Stepwise redesign of a minibinder against the methyltransferase EFM6

The target is the protein-lysine N-methyltransferase EFM6 from Tremellomycetes, possibly a single domain of it.

Target sequence: MVSLADLTPPRSRSNSVSTTKSDAALPSFESLAPPRPPTTKAEEETHVRIEGLQDVVRLKVDAGPGCGGIAWPAGEVLSRYIAYRHGLDPSHLRNKKILELGSGTGLVGIVAGLLEPSAEVWATDQSILLDLMRSNVELNLTNSPNHRPNVLVAEYNWGEEVPSDIPIESIDMVLAADCVYFEPAFPLLVKTLCDLAPIDKEIEILFCWKKRRKADKRFFMMLKKHFNQYTVEDDRPGQKEVYNRQGVSLVRLVRKK

Starting binder: MTEEELKKYVLRGEMALEKLRMNQGYDPDYVEVKTPDGRKLRVYMDPTPDGKVKFSYEELKKK

A model of the two together, with the target as the first chain:
Amino acid sequence: MVSLADLTPPRSRSNSVSTTKSDAALPSFESLAPPRPPTTKAEEETHVRIEGLQDVVRLKVDAGPGCGGIAWPAGEVLSRYIAYRHGLDPSHLRNKKILELGSGTGLVGIVAGLLEPSAEVWATDQSILLDLMRSNVELNLTNSPNHRPNVLVAEYNWGEEVPSDIPIESIDMVLAADCVYFEPAFPLLVKTLCDLAPIDKEIEILFCWKKRRKADKRFFMMLKKHFNQYTVEDDRPGQKEVYNRQGVSLVRLVRKK
Amino acid sequence: MTEEELKKYVLRGEMALEKLRMNQGYDPDYVEVKTPDGRKLRVYMDPTPDGKVKFSYEELKKK
């Protein structure tokens, strides 16, 4: 549904960008020009305390947050919900095959794997995020009593065929946090969700996002052609109101017949 | 690969840039994307006067 004609054009070439890049100029050091802030902060860690886990979750992140006040990012909201639900009834995760879309740092998938060692989790994103995700899995799961981690990192690009190493037919649960941010990807994400949840398949999809732009409404208009949305109401009392005030929503998606 | 297929990889770069920008306030000027046939793309994100961003890309020449 994304038209290729709508994609970004190449940089101008008579100004010769195919070879004349800042670093292609080589002589002058305005190749020093990558104006990367001094902090390719991939080495900086943040710690996330999730009630129900023995240890904090350790995450390398690309930049330190300039956080003022209480922040409830969608990944933390979803993580705390599944931890709470697991504490009440571990069967929600026991022996489940779980796929996380757009994992980023790996947080939600790592939390799911830590909560329930018998679960198998595929944490997925684009290729350029996989090394970060692998590092974060290693930071948290090397302390497992098992020398084979139950969180696997895999590439999965929305709109594409499901990778053959993900057992799509066996997936019991999909976790998606903060996946609504890039309009050209909206139809791709809808297609991916439909591929994961064919009509009549028993699958739970937990979808959590923070509202950022009015254009995000367009995603949900596309989505409702294929899915009903049900607000998650069984979190800890009062929590929905808190994160809703922060612009975060958590729903279950159920494929329409 | 065709031009249409190449633009798929440009789109992946754009999406990654948006994710990094929104995620932690990190605002990289570009990311690099490698295609299956070994081509290398640099996808850029530049600010515009209205406070938004625009994307562009170039293909890097192999040595």

Every structure and every outcome described here is a model's prediction, not an experimental result.

The first step changes the starting binder by L20M/N23V/R42I/E59A. What follows for binding is a predicted enhancement, so all four swaps are carried forward and this design becomes the incumbent, the best so far. On the binder's helix, Asn23 has no lasting contact, whereas Val23 packs against the target's Asp178 and Tyr181. Leu20 loses a marginal contact with the target's Asp62 and Leu129 on becoming Met, and positions 42 and 59, in the strands, touch nothing before or after. An apolar side chain probably suits the face of Tyr181 better than an amide does, though the binder also shifts and the swaps are not separated.

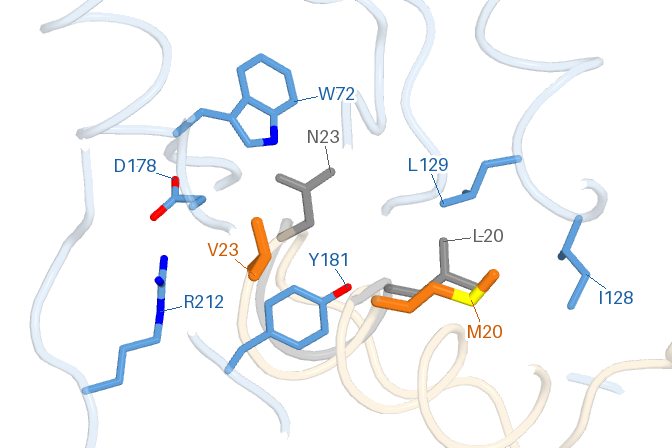
Close-up of N23V and L20M, with the old binder (gray side chains) laid onto the new pose (orange), near Leu129, Asp178 and Tyr181 of the target (blue). Each close-up shows one of several predicted models, with close polar atoms joined by dashes; the discussion ignores those that don't recur across predictions.

With R12M/K19R/D27A/V31N in place, the binder is predicted to underperform the incumbent by a wide margin, and the incumbent stands. Arg12, on the helix, forms salt bridges with the target's Glu155 and Glu160 and packs on Asn157; Met12 keeps only the hydrogen bond from its backbone to Gln126. Arg19 retains the salt bridge to Asp125 and the hydrogen bond to the backbone of Gly102 but loses Leu129. In the first strand, Asn31 only grazes Ile128, where Val31 packed, and loop residue 27 has no steady contact either way. The likeliest cost is the uncharged Met facing two acids.

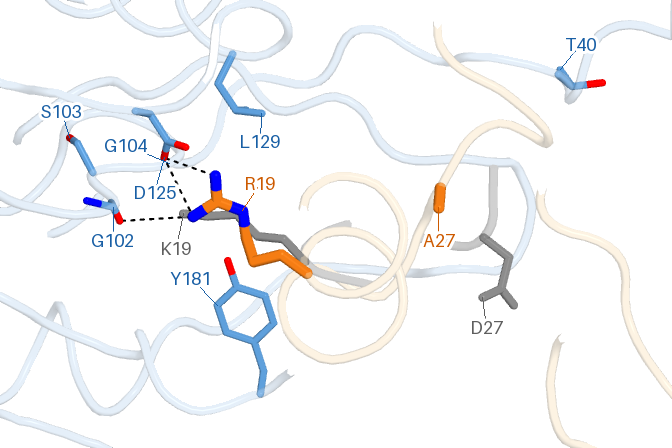
Close-up of K19R and D27A near target residues Gly102, Asp125, Leu129 and Tyr181.

If D29Y/Y44F/K61M were made, binding to the target would probably be compromised, by the model's estimate, and the swaps are dropped. Loop residue Asp29 brushes target residues 36 to 39; Tyr29 packs on the target's Arg11 instead. Phe44, in the second strand, gives up a slight contact with Pro35 and Arg36, and Met61, near the end of the chain, one with Thr19. These contacts are too faint to explain the loss.

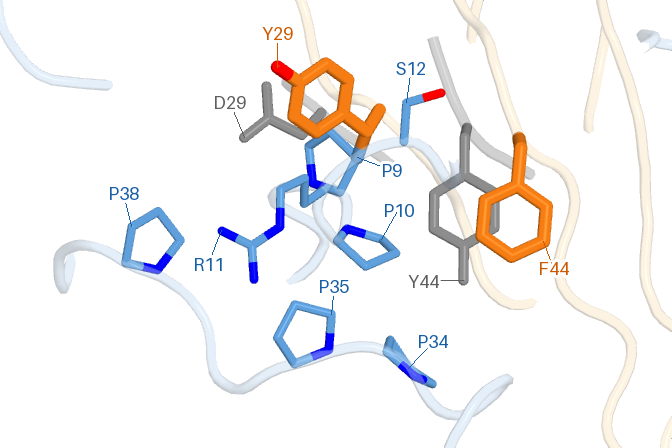
Close-up of D29Y and Y44F near target residues Pro9, Arg11, Pro35 and Pro38.

L11F/R12H/M15F, when placed in the incumbent, is predicted to shift binding strongly in the unfavorable direction, so the incumbent is kept. All three positions lie on the helix. Phe11 extends its packing from Phe182 to Pro184, Ala185 and Leu188 of the target, and Phe15 adds Gln126 to its earlier partners Trp158, Tyr181, Phe182 and Ala185. His12 keeps Asn157 and a hydrogen bond to Glu160 but loses both salt bridges, and the binder's Glu18 loses its own with Arg213. The extra aromatic packing apparently does not repay the lost charge pairing.

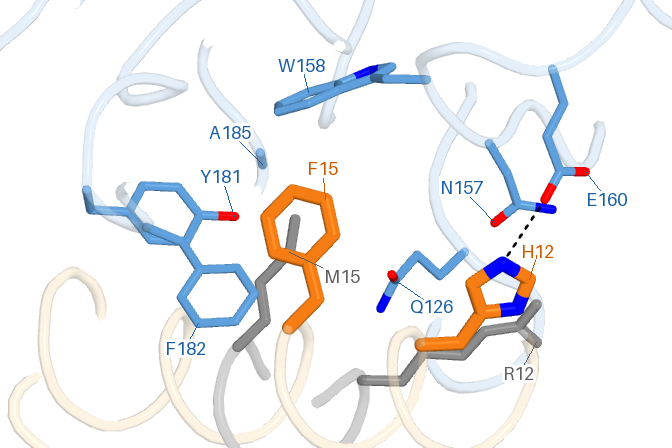
Close-up of M15F and R12H near target residues Asn157, Glu160, Tyr181 and Phe182.

For binding to the target, A16E/V23L/Y26E/Y44F is predicted to be harmful, and none of it is retained. On the helix, Glu16 now packs on the target's Ile128 and Leu129, and Leu23 keeps Asp178 and Tyr181 while adding Arg212. In the loop after the helix, Tyr26 packs on Asp62, but Glu26 merely skims Ala63, Cys67 and Ile70. Phe44 again loses its slight contacts, and the binder's Lys19 loses its hydrogen bond to the backbone of Gly102. A charged Glu16 against two apolar residues is one plausible cost.

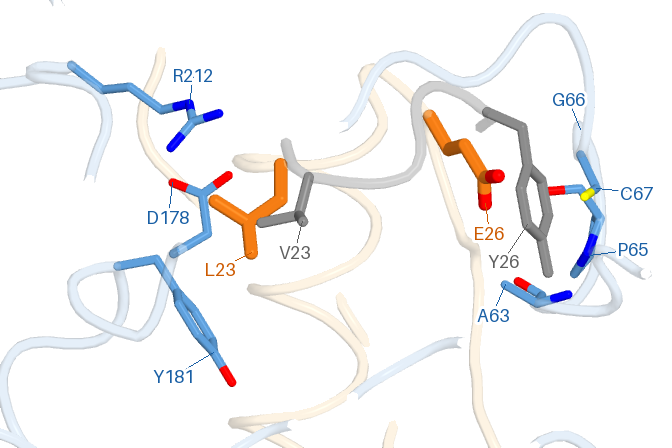
Close-up of V23L and Y26E near target residues Ala63, Cys67, Asp178 and Tyr181.

The R12F/Y26F/D29E/F55K variant should, on the model's prediction, bind the target far less tightly than the incumbent, which remains in place. Phe12 still packs on Asn157 and Glu160 and keeps its backbone hydrogen bond to Gln126, but both salt bridges vanish. Phe26 moves from Asp62 to Ala63, Glu29 lightly touches Lys21, and residue 55, in the third strand, brushes Phe182 as either Phe or Lys. The binder's Lys8 gains a salt bridge with Glu160, evidently not enough to replace what Arg12 supplied.

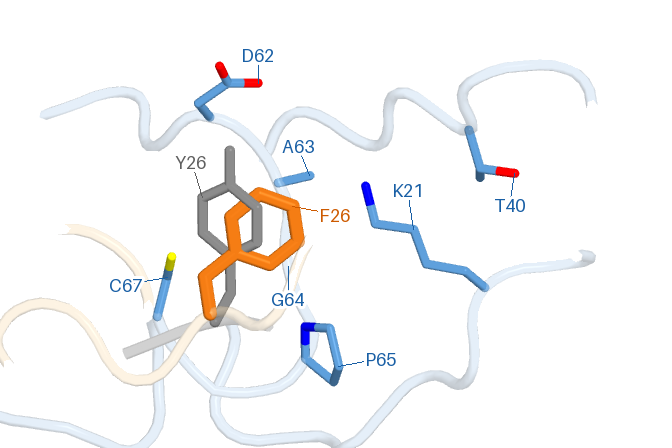
Close-up of Y26F near target residues Asp62, Ala63 and Cys67.

The incumbent is next changed by L11M/M15V/V31E/M45Q. What follows for binding is a severe predicted impairment, and the incumbent is unchanged. In it, Leu11 packs on the target's Phe182, Met15 on Trp158, Tyr181, Phe182 and Ala185, and Val31 on Ile128, while Met45 grazes Arg36. The model finds no reliable placement for the variant, so its new contacts cannot be read. Putting the charge of Glu31 against Ile128 is a likely contributor, but the swaps are not separated.

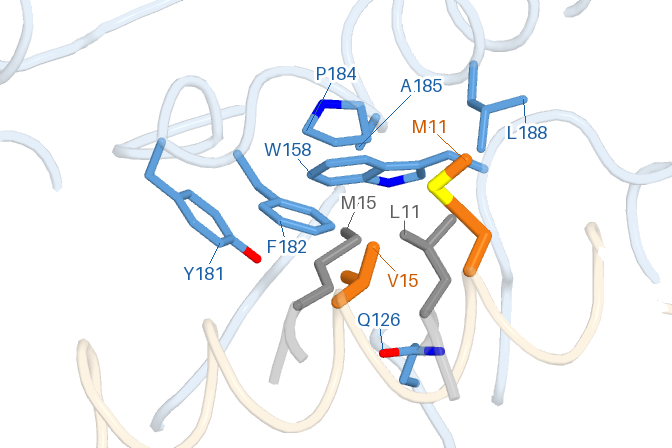
Close-up of M15V and L11M near target residues Trp158, Tyr181, Phe182 and Ala185.

With R12Q/M20K/D27Y/I42V in place, the binder is predicted to fall far behind the incumbent, and the swaps go no further. Gln12 keeps the backbone hydrogen bond to Gln126 and makes another hydrogen bond to Glu160, but it loses both salt bridges and the packing on Asn157. Lys20 only skims Asp62 and Ile128, and positions 27 and 42 remain without steady contacts. A neutral side chain, even a polar one, seems a weak answer to two glutamates.

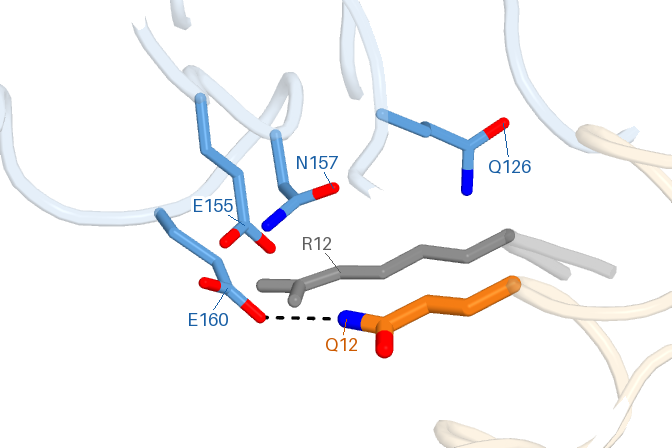
Close-up of R12Q near target residues Gln126, Glu155, Asn157 and Glu160.

If Y26I/Y30R/K61P were made, binding to the target would probably be untouched, as far as the model can tell; with no gain, the incumbent stays. Ile26 trades packing on Asp62 for passing contact with Leu4, Gly64 and Cys67. Tyr30, in the first strand, packs on the target's Pro34, Pro37 and Pro38, whereas Arg30 just touches Pro9. Pro61 loses a faint contact with Thr19. The lost contacts may contribute little, or the shifted pose may compensate.

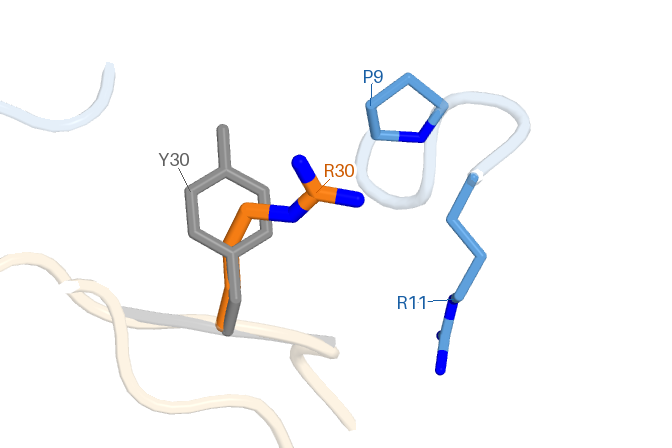
Close-up of Y30R, with the old binder laid onto the new pose, near target residues Pro9 and Arg11.

E14M/K19E/E32K, when placed in the incumbent, is predicted to shift binding sharply in the unfavorable direction, so it is set aside. On the helix, Met14 packs on Phe182 just as Glu14 does. Lys19 holds a salt bridge with the target's Asp125 and a hydrogen bond to the backbone of Gly102; Glu19 has neither and sits close to Asp125. In the first strand, Lys32 loses a marginal contact with Ile128. Repulsion between like charges at position 19 is the probable main fault.

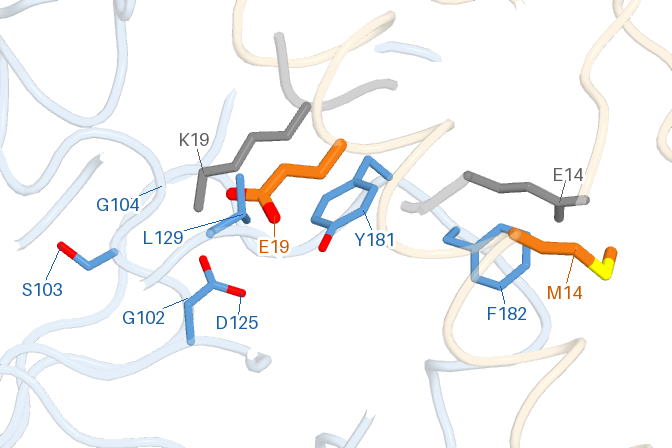
Close-up of K19E and E14M near target residues Gly102, Asp125, Tyr181 and Phe182.

For binding to the target, Y30F/F55V/E58S/K61P is predicted to be very harmful, and the incumbent holds. Phe30 keeps only Pro38 of the three prolines. Val55 forms backbone hydrogen bonds with the target's Ser18 and Thr20 in place of a light touch on Phe182, Ser58 grazes Leu32, and Pro61 again loses Thr19. Elsewhere, the binder's Arg12 loses its salt bridge with Glu155 while Lys8 gains one with Glu160. The contacts do not fully account for so large a drop.

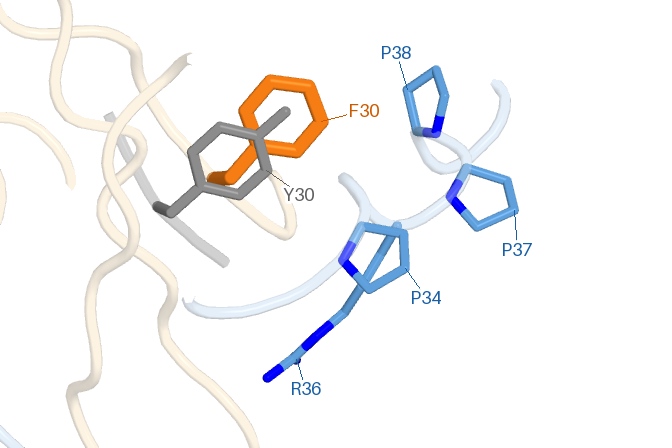
Close-up of Y30F near target residues Pro34, Pro37 and Pro38.

The D27N/Y30V/M45W/L60M variant should, by prediction, bind the target less tightly than the incumbent, and it is not adopted. Val30 loses all three prolines, and Met60, in the third strand, loses the packing that Leu60 has on Leu32. Trp45 packs on the target's Arg13, which Asn27 also grazes. Since Arg30 lost the same prolines without a predicted penalty, the missing contact at Leu32 may matter more, though this is uncertain.

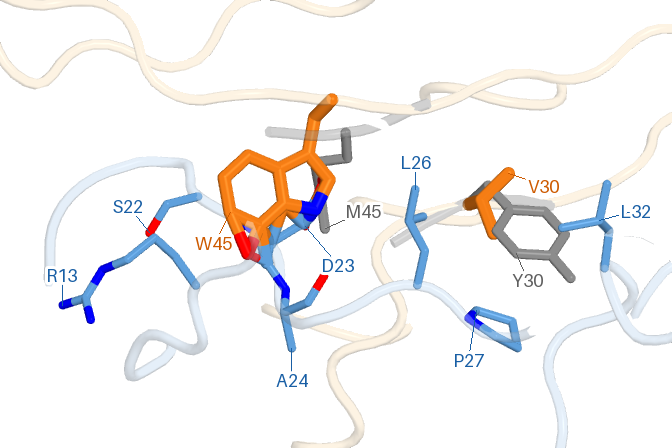
Close-up of Y30V and M45W, with the old binder laid onto the new pose, near target residues Arg13, Pro27 and Leu32.

The incumbent is now changed by M15I/I42R/K54E. What follows for binding is a predicted enhancement, and the three swaps are carried forward in a new incumbent. Ile15 still packs on the target's Tyr181, Phe182 and Ala185 but leaves Trp158, and the neighboring Leu11 loses Phe182. Residue 42, which returns to its original Arg, and residue 54, in the third strand, have no steady contact before or after. Ile preserves the apolar character of position 15, but the contacts do not explain the gain.

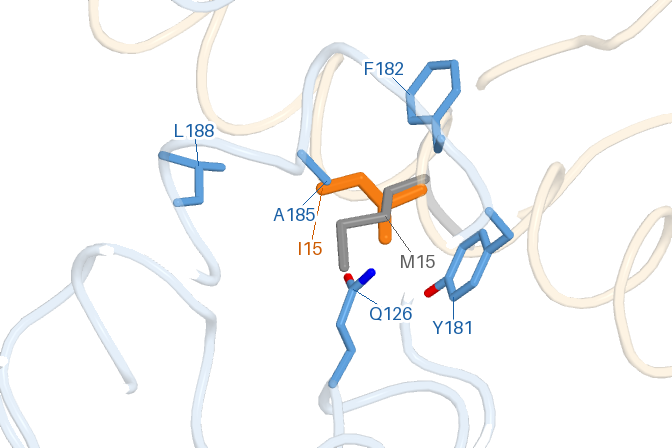
Close-up of M15I, with the old binder laid onto the new pose, near target residues Tyr181, Phe182 and Ala185.

With R12T/G25Y/Y44Q/D46E in place, the binder is predicted to underperform the incumbent heavily, and the swaps are discarded. In the incumbent, Arg12 pairs with Glu155 and Glu160, Gly25 lies near Pro65 and Gly66, Tyr44 packs on the target's Arg11, and Asp46 forms a salt bridge with that same arginine. The variant has no dependable predicted pose, so its contacts stay unknown. Thr12, short and uncharged, cannot replace the salt bridges of Arg12, a likely part of the loss.

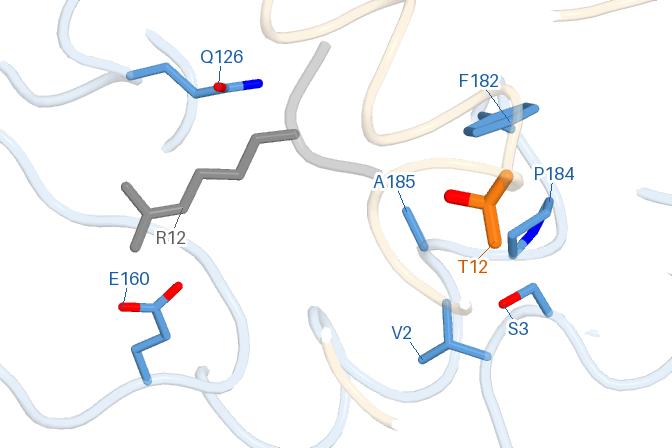
Close-up of R12T, with the variant laid onto the earlier design's pose, near target residues Gln126, Glu160 and Phe182.

If Q24H/Y26F/Y44W/Y57K were made, binding to the target would probably be compromised, again as a prediction, and the incumbent is kept. Tyr57, in the third strand, packs on the target's Thr8, Pro9 and Pro10 and shares backbone hydrogen bonds with Pro9 and Arg11; Lys57 has no steady contact. Phe26 loses Asp62, Trp44 loses Arg11, and His24 exchanges one set of faint contacts for another. A positive Lys57 near Arg11, without the aromatic ring, probably fits poorly.

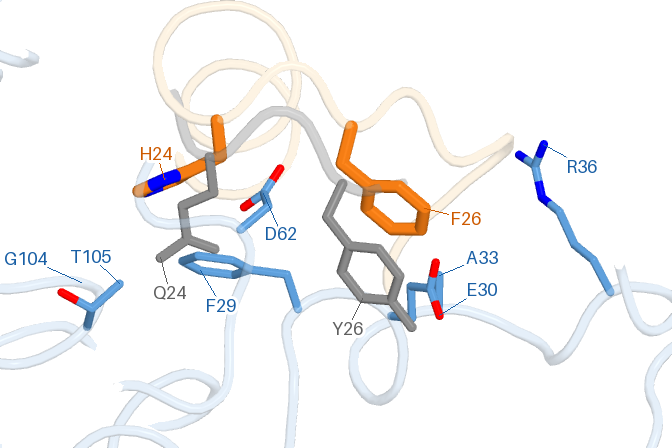
Close-up of Y26F and Q24H near target residues Asp62, Gly104 and Thr105.

The best design is therefore the incumbent from the M15I/I42R/K54E step, predicted to bind far better than the start and differing from it by M15I/L20M/N23V/K54E/E59A.

Final binder: MTEEELKKYVLRGEIALEKMRMVQGYDPDYVEVKTPDGRKLRVYMDPTPDGKVEFSYEALKKK

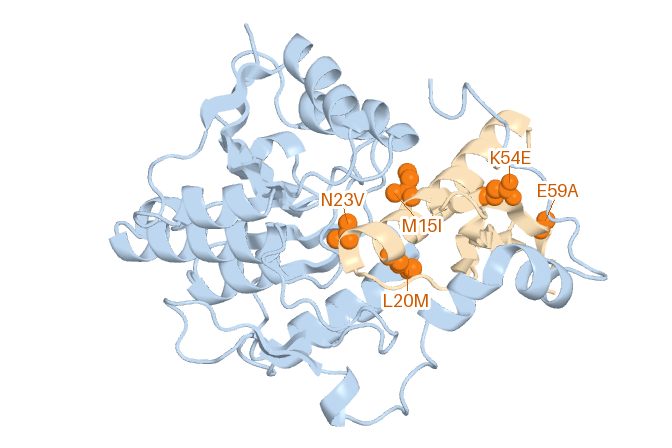
The whole final complex, with the target in pale blue, the binder in pale orange and the side chains that differ from the start as orange spheres.

The predictions favor a binder whose helix matches the target's charges. Position 12 calls for Arg, facing Glu155 and Glu160: Met, His, Phe, Gln and Thr all appear in variants that fare far worse, though never alone. Position 19 favors Lys beside Asp125; an acid there is best avoided, and even Arg, which keeps the salt bridge, appears only in a losing set. Between these charges, positions 15 and 23 want apolar side chains against Tyr181. Ile15 and Val23 belong to the improved designs, while Phe15, Val15 and Leu23 occur only in losing ones, so size may matter too. Position 31 favors a small apolar residue on Ile128, not Asn or Glu. In the strands, Tyr44, Asp46, Ser56 and Tyr57 together hold the target's Arg11 and its neighboring prolines, which argues for aromatic, acidic and polar groups there and against a Lys at 57. Positions 26 and 30 look more forgiving, since Ile26 and Arg30 together cost nothing in the prediction. Because swaps were always made in groups, each of these preferences remains an inference.